Mutating a nanobody against a Serratia N-6 DNA methylase

The target was an N-6 DNA methylase from Serratia, possibly a single domain of it: MAFMSLELGDKHRGQFFTPWSVASMMAKLQFTGLEQRLLTQPFVTISEPACGAGAMMIAAAAEIQALGYMPSRHMWVSCVDIDVVAMSMAYIQLSSLGIPGEVVLGNALAYERRLVMCTPMHWLEQWPLRLQTLR

The starting nanobody, numbered sequentially along its chain, was: EVQLVESGGGLVQAGGSLRLSCAASGFPVSYATVTWYRQAPGKEREWVAAIDINGDTEYADSVKGRFTISRDNSKNTVYLQMNSLKPEDTAVYYCNVRLKFFIPGRPDYWGQGTQVTVSS

The predicted pose of the binder on its target:
């Protein structure tokens, strides 16, 4: 079965799919000093205004786990993408992996939020209440 | 560790050209928005040009048609080609990087700056 090559494979610019090695490196870079931050904050929030299929957030969750923390309790993500296919893939992946957050179809620069879908873990771990503790 | 090293500045006569480089290490430049800023003595830091992760470019009105920002992923470097230079372009030029995702409250990455001086 090789129908993926017609239009997407040849002209796909990688905006949906970040290679794992890059996503992992970016997560390690951004989480330098995470232990110190978690001494003063019970969790970290993460924003990706053009998130594609969510590879960066998955790598962030893997790094949080590698550091001995729980993604479901210690991180919350806000992912925005203007492309509905990317947004849908991100939602499915983050939901399946138990990553709490929102995936938004919209334009982050214009503060447009057409559709907001929160992952199941967002509700299960009571993130609406936990986020109210942010200043 | 993220490092940004600007180079290519110097003294040039009005009408001349310079090419600035922002050599990055610690991350691939294609996964960041790279922005050139400049600051003349006694003035606020001014946005000049930017290239985003998709390769789309934007320019300040004062430099449109004279400056070109570009990216060479194989060298992990962003360039600012400055043509038809004017004395008003005299400033320290800074490279700024914002990674594809970020933690609110963490600052962007900045280079040390490179001096551009345009004599009349």
């Amino acid at each position: 079965m090789a129908f993926m090559s017609l239009e997407l494979g040849d002209k796909h610019r990688g905006q949906f799919f970040t290679p794992w090695s890059v996503a992992s490196m970016m997560a390690k870079l951004q989480f330098t000093g995470l232990e110190q931050r978690l001494l003063t904050q019970p969790f970290v929030t993460i924003s990706e205004p053009a998130c594609g299929a969510g590879a960066m957030m998955i790598a962030a969750a893997a790094e949080i786990q590698a550091l001995g923390y729980m993604p479901s309790r210690h991180m919350w993500v806000s992912c925005v993408d203007i492309d509905v296919v990317a947004m849908s893939m991100a939602y499915i992946q983050l939901s399946s992996l138990g990553i709490p957050g929102e995936v938004v179809l919209g334009n982050a620069l214009a503060y447009e939020r057409r559709l907001v879908m929160c992952t199941p873990m967002h509700w299960l771990e009571q993130w609406p209440l936990r986020l109210q503790t942010l200043r | 560790e993220v490092q940004l090293v600007e180079s290519g500045g110097g003294l040039v006569q009005a009408g001349g050209s310079l090419r600035l480089s922002c050599a990055a290490s610690g991350f691939p430049v294609s996964y960041a928005t790279v922005t050139w800023y400049r600051q003349a003595p006694g003035k606020e830091r001014e946005w000049v040009a930017a290239i985003d992760i998709n390769g789309d470019t934007e320019y300040a009105d004062s430099v449109k048609g004279r400056f070109t920002i570009s990216r060479d992923n194989s060298k992990n470097t962003v360039y600012l080609q400055m043509n038809s230079l004017k004395p008003e372009d005299t400033a320290v030029y800074y490279c700024n990087v914002r990674l594809k995702f970020f933690i609110p409250g963490r600052p962007d990455y900045w280079g040390q700056g490179t001096q551009v001086t345009v004599s009349s």

Every structure and outcome here was predicted by computation, and none has been tested experimentally.

The first mutant was I103->V, in the nanobody's CDR3. The starting design had no reliable pose, so I103 had no known partners. Computed binding went down. The mutant could not be placed reliably either, leaving no contacts to explain the drop.

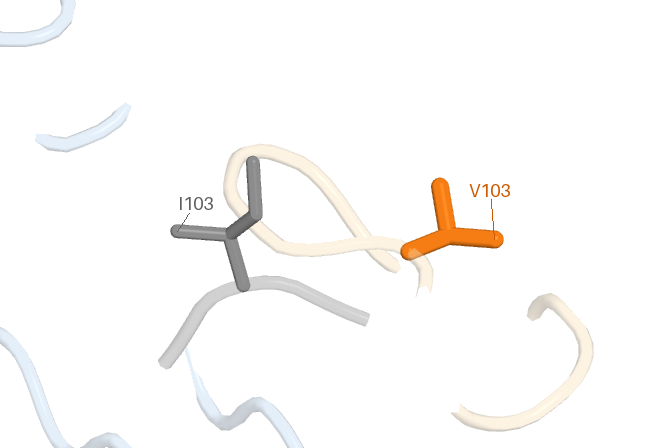
I103->V, with no target residue near enough to draw; in the close-ups, old side chains are gray, new ones orange and target residues blue. Each close-up shows one of several predicted models, with close polar atoms joined by dashes; only those that persist from model to model count as bonds in the text.

Next came R106->K, also in CDR3 of the starting design, where the arginine had no assignable contacts. The calculation favored it, and it became the best design so far. A credible pose emerged, with K106 hydrogen bonding to the backbone of target Q30. Lysine keeps the positive charge in a smaller head group, which may have fitted more easily here.

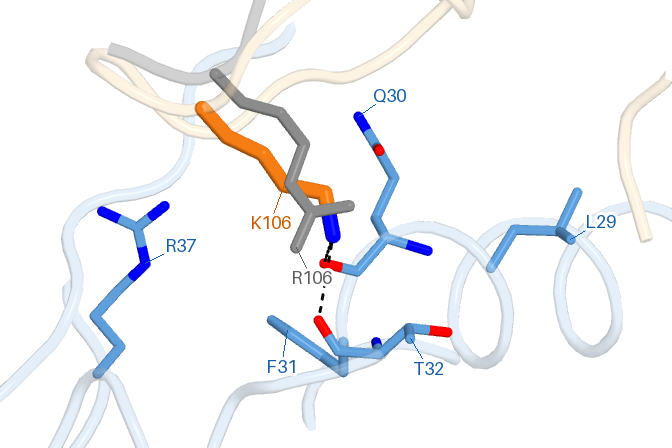
R106->K beside target L29, Q30, F31, T32 and R37.

I103->V was then tried with K106 in place. The isoleucine now rested against target Q30 and F31. Computed binding fell sharply, and the pose became uncertain again. Valine is one carbon shorter, and at this stage the interface may have depended on that extra reach.

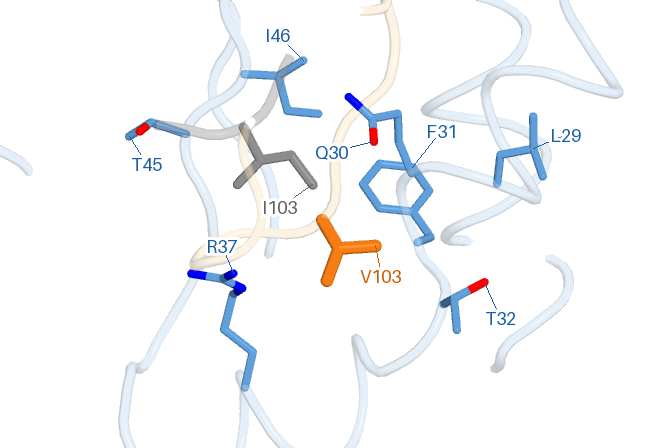
I103->V overlaid on the earlier pose, near target Q30, F31 and I46.

I103->P replaced the same isoleucine, with its contacts to target Q30 and F31. This was strongly disfavored by the calculation, and no dependable pose remained. Proline shortens the side chain's reach, restricts the backbone and removes its NH, any of which could have unsettled the loop.

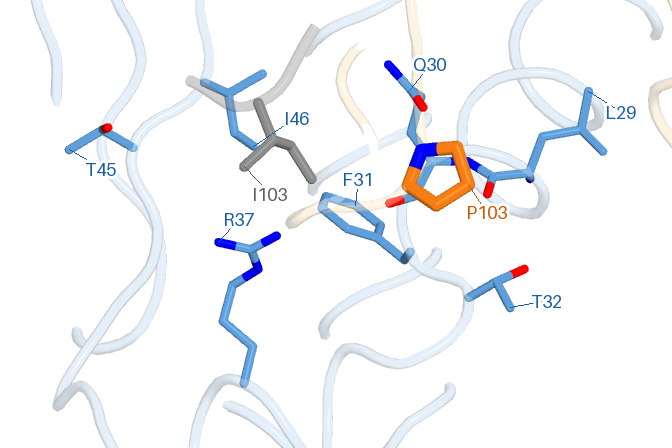
I103->P overlaid on the earlier pose, near target Q30, F31 and I46.

In CDR2, I53->F changed a residue that had no consistent contact with the target. Computed binding went up, and the mutation was kept. F53 lay against target P49, probably benefiting from the way aromatic rings stack on proline. Nanobody S30, Y31 and K100 all gained contacts with target Q15, while CDR3 gave up some packing on S47, P49 and M56.

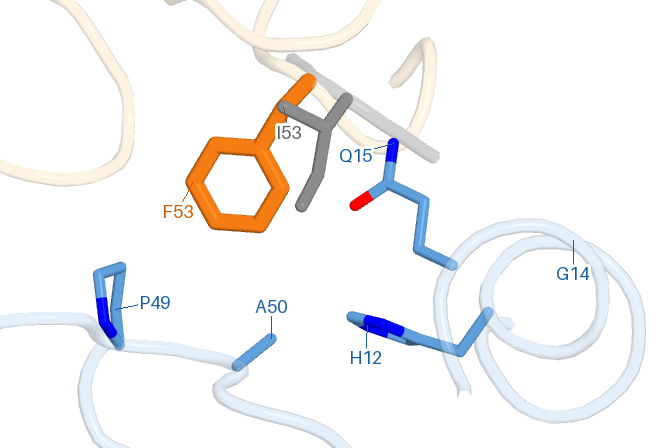
I53->F with target H12, Q15, P49 and A50.

Back in CDR3, P104->S replaced a proline that only grazed target T45. Computed binding was essentially unchanged, and the proline stayed. Serine, which has a free backbone NH, paired with the backbone of target T45 and also hydrogen bonded to R37. Those gains may have been offset elsewhere, since nanobody Y31 lost its packing on target Q15, and L99 on target L29.

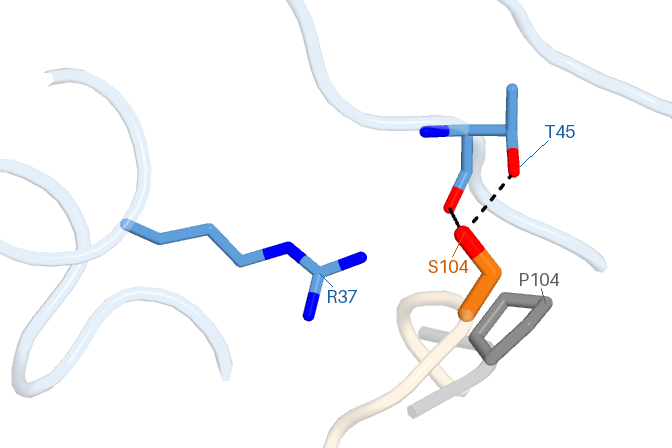
P104->S with target R37 and T45.

F101->L altered a deeply engaged CDR3 residue. The phenylalanine touched target M26, A27, Q30, F31, I46, M56, M57 and A60, and its backbone hydrogen bonded to Q30. The calculation favored the leucine, making this the best design so far. L101 kept the hydrogen bond and the packing on M26, Q30, I46, M56 and M57. Its shorter contact list does not explain the gain, though leucine may have sat more comfortably in this methionine-rich pocket.

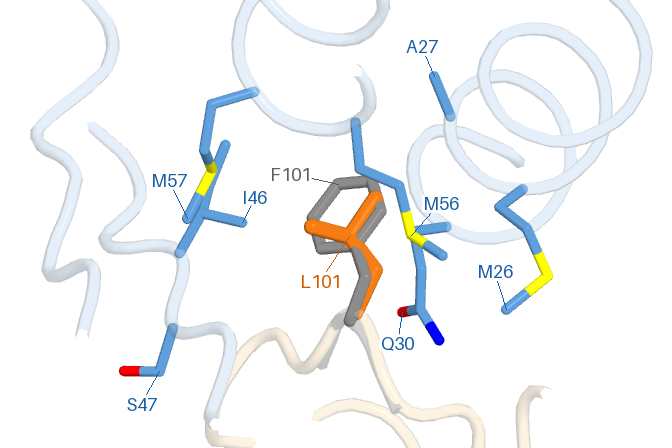
F101->L among target M26, Q30, I46, M56 and M57.

The next mutant combined D56->S in CDR2 with P104->V and K106->R. D56 had formed a salt bridge with target K11, and P104 had brushed T45. K106 had lain against target Q30 and bonded to the T32 backbone, close to the like-charged R37. Computed binding held about level, so none was kept. V104 paired with the target's T45 backbone and R106 added a bond to the L29 backbone, but the salt bridge disappeared, as did nanobody L101's contacts with Q30. Gains and losses may have canceled.

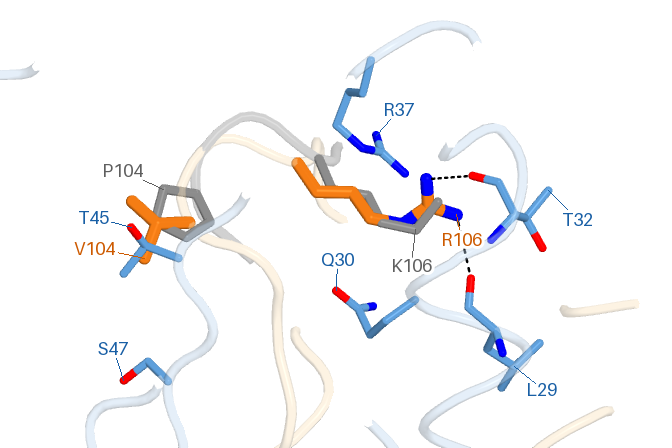
P104->V and K106->R with target L29, Q30, T32, R37 and T45.

F102->I changed a residue whose contact was a backbone-to-backbone hydrogen bond with target S47. The calculation was indifferent, and the phenylalanine remained. I102 made the same bond, suggesting that this position worked mainly through its main chain.

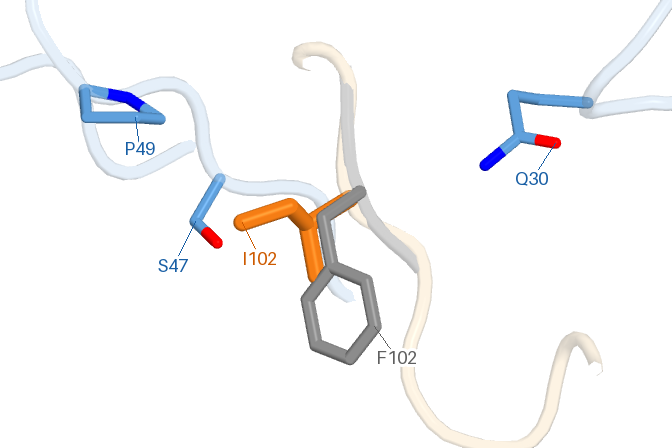
F102->I near target Q30, S47 and P49.

G26->N in CDR1, D52->Y in CDR2 and L99->I in CDR3 came together. G26 had lightly touched target M25 and L29, D52 had just reached L109, and L99 had packed against M26, L29 and Q30. Computed binding dropped steeply, and the nanobody shifted on the target. Y52 met target A50, but N26 had no steady partner, I99 only skimmed Q30 and S47, and framework V2 left target L29. Lost packing on that helix was a plausible cause, though no one mutation could be blamed.

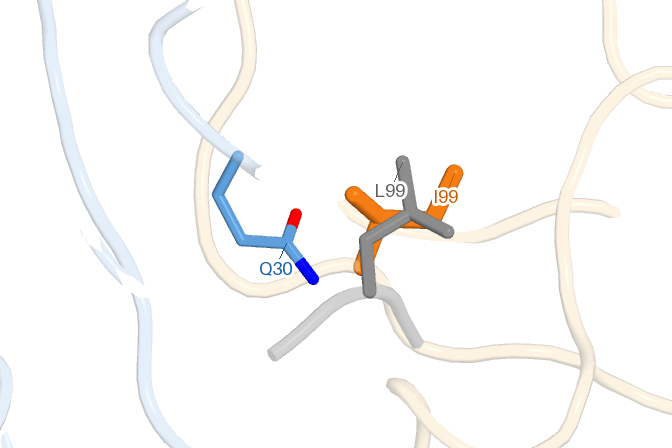
L99->I beside target Q30, with the old nanobody overlaid on the new pose.

L99->E changed that leucine alone, where it sat on target M26, L29 and Q30. The calculation heavily disfavored it and found no trustworthy pose. Glutamate would bring a charge onto a largely nonpolar patch, probably shedding water with no opposite charge to compensate.

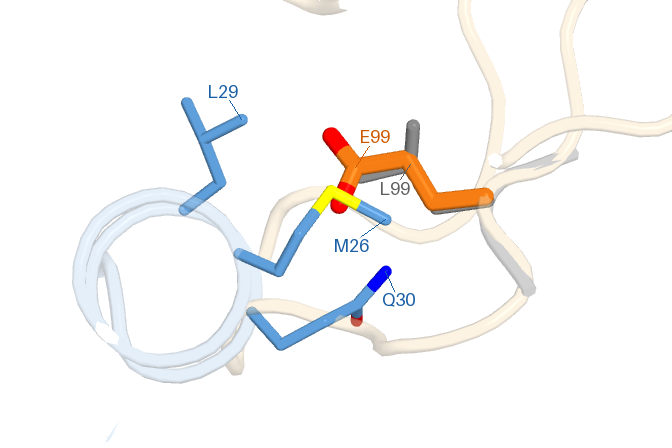
L99->E overlaid on the earlier pose, with target M26, L29 and Q30.

Its neighbor was next, with K100->R. The lysine formed a salt bridge with target E48, packed along E48, P49 and A50, and hydrogen bonded to Q15 and the A50 backbone. Computed binding went down. Arginine kept the salt bridge and the A50 bond, but traded Q15 for T18 and packing on E48 for M56. Charge alone was apparently not enough, and the slimmer lysine may have fitted better.

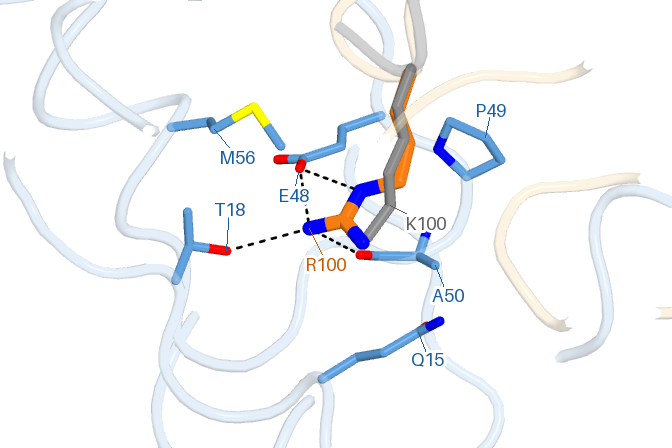
K100->R among target Q15, T18, E48, P49, A50 and M56.

I103->V was tried again, now in the design carrying F53 and L101, where isoleucine touched target Q30, F31 and I46. It was disfavored by the calculation. The pose survived, and valine still met Q30 and I46, but it no longer reached F31, which likely accounted for the decline.

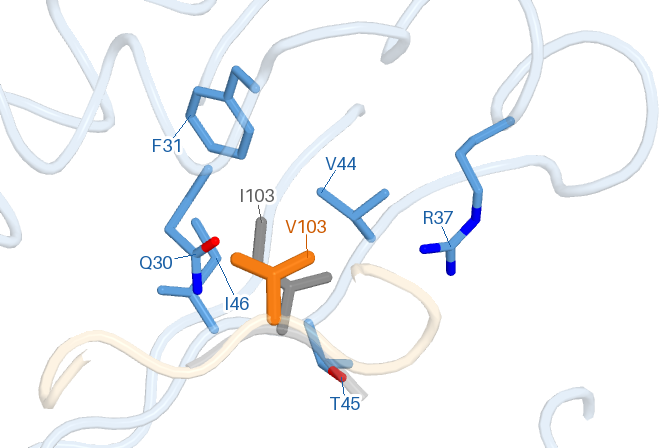
I103->V with target Q30, F31, V44 and I46.

Another mutant joined Y31->N in CDR1, N54->W in CDR2 and P104->G. Y31 had spread across target Q15, T18, V22, M26 and M56, N54 had packed and hydrogen bonded with H12, and P104 had scarcely met T45. Computed binding went far down, and the nanobody could no longer be placed with confidence. Losing the broad tyrosine contact, crowding by tryptophan or a loop loosened by glycine could each have contributed.

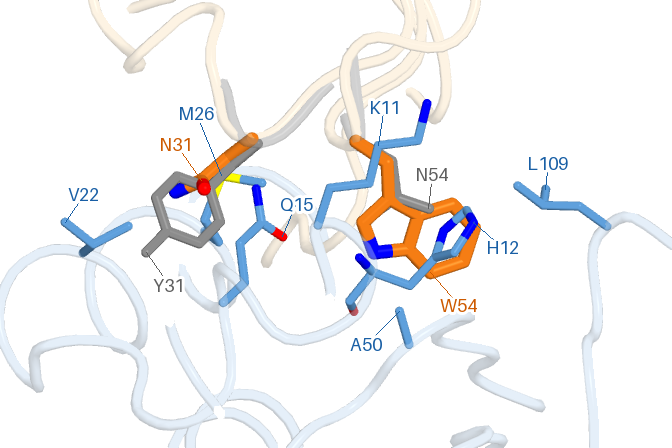
Y31->N and N54->W overlaid on the earlier pose, near target H12, Q15, V22 and M26.

Then F102->I, I103->V and P104->S were made together. F102 had paired with the backbone of target S47, I103 had packed on Q30, F31 and I46, and P104 had been at the edge of T45. Computed binding rose, and all three were carried forward. I102 kept the S47 bond, V103 touched Q30, F31, V44 and I46, and S104 bonded to R37 and the T45 backbone, although nanobody S30 and Y31 let go of target Q15. None of these mutations had helped singly, and valine had hurt. Together they may have settled the loop along the target's strand, bringing even the shorter valine within reach of F31.

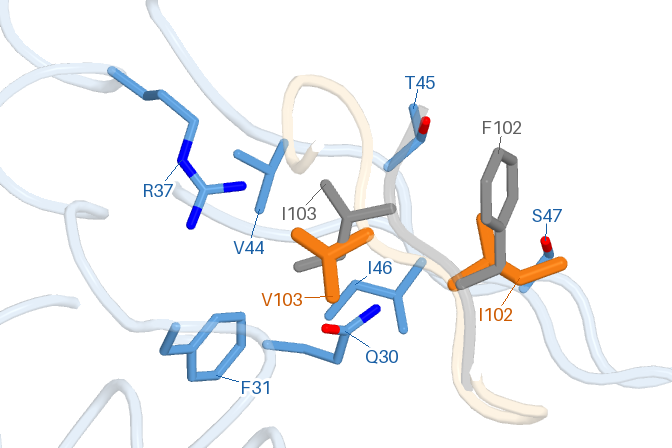
F102->I and I103->V with target Q30, F31, V44, I46 and S47.

On this new background, L101->S replaced a leucine that nestled among target M26, A27, I46, M56 and M57 and hydrogen bonded through its backbone to Q30. The calculation disfavored the change. Serine kept the Q30 bond and added bonds to E48, but lost the hydrophobic packing. The new polar contacts apparently could not make up for an emptied pocket.

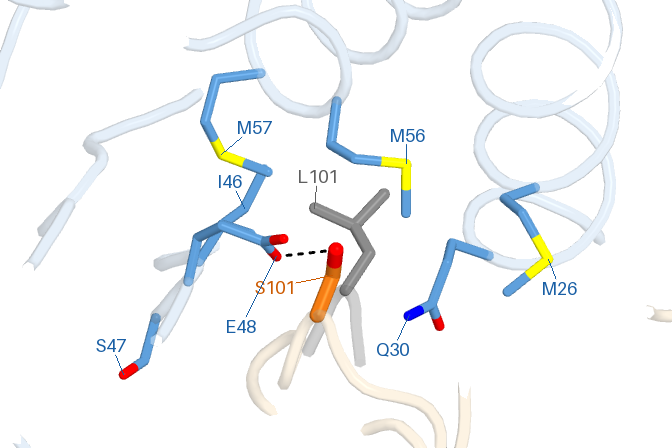
L101->S among target M26, Q30, I46, E48, M56 and M57.

I102->V shortened the residue paired with the backbone of target S47. Computed binding stayed about the same, and isoleucine was retained. Valine preserved the pairing, again suggesting that the side chain mattered little among those tried.

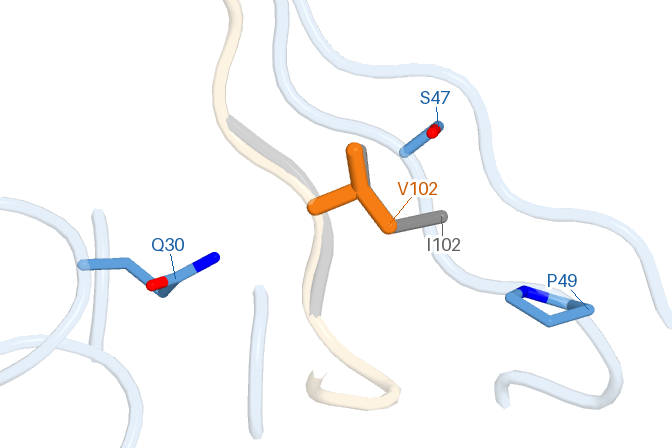
I102->V near target Q30, S47 and P49.

The best design overall carried I53->F, F101->L, F102->I, I103->V, P104->S and R106->K. It had a confidently predicted interface, and its computed binding was far above that of the start.

Its sequence was: EVQLVESGGGLVQAGGSLRLSCAASGFPVSYATVTWYRQAPGKEREWVAAIDFNGDTEYADSVKGRFTISRDNSKNTVYLQMNSLKPEDTAVYYCNVRLKLIVSGKPDYWGQGTQVTVSS

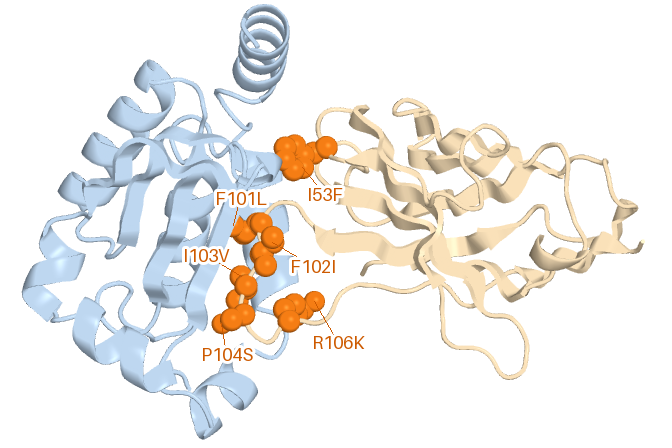
The final complex, with the target pale blue, the nanobody pale orange and the side chains that differ from the start as orange spheres.

For this target, the predictions favored a CDR3 that laid hydrophobic side chains against the helix around M26 and paired its backbone with the strand at T45 and S47. Nanobody position 101 did best with leucine in the pocket of target M26, I46, M56 and M57, and L99 covered target M26, L29 and Q30. Position 103 needed a branched hydrophobic residue reaching target F31, with valine favored only alongside I102 and S104. Position 102 accepted phenylalanine, isoleucine or valine. Lysine was preferred at 100, where it met target E48, and was favored at 106 when changed alone. Outside CDR3, F53 rested on target P49 and Y31 spanned T18, V22, M26 and M56, though the tyrosine was never tested separately.

The predictions argued against a negative charge at nanobody position 99, arginine at 100, a small polar residue at 101 and proline at 103. Extra hydrogen bonds did not by themselves raise computed binding, and the neighboring positions 102 to 104 were best judged together.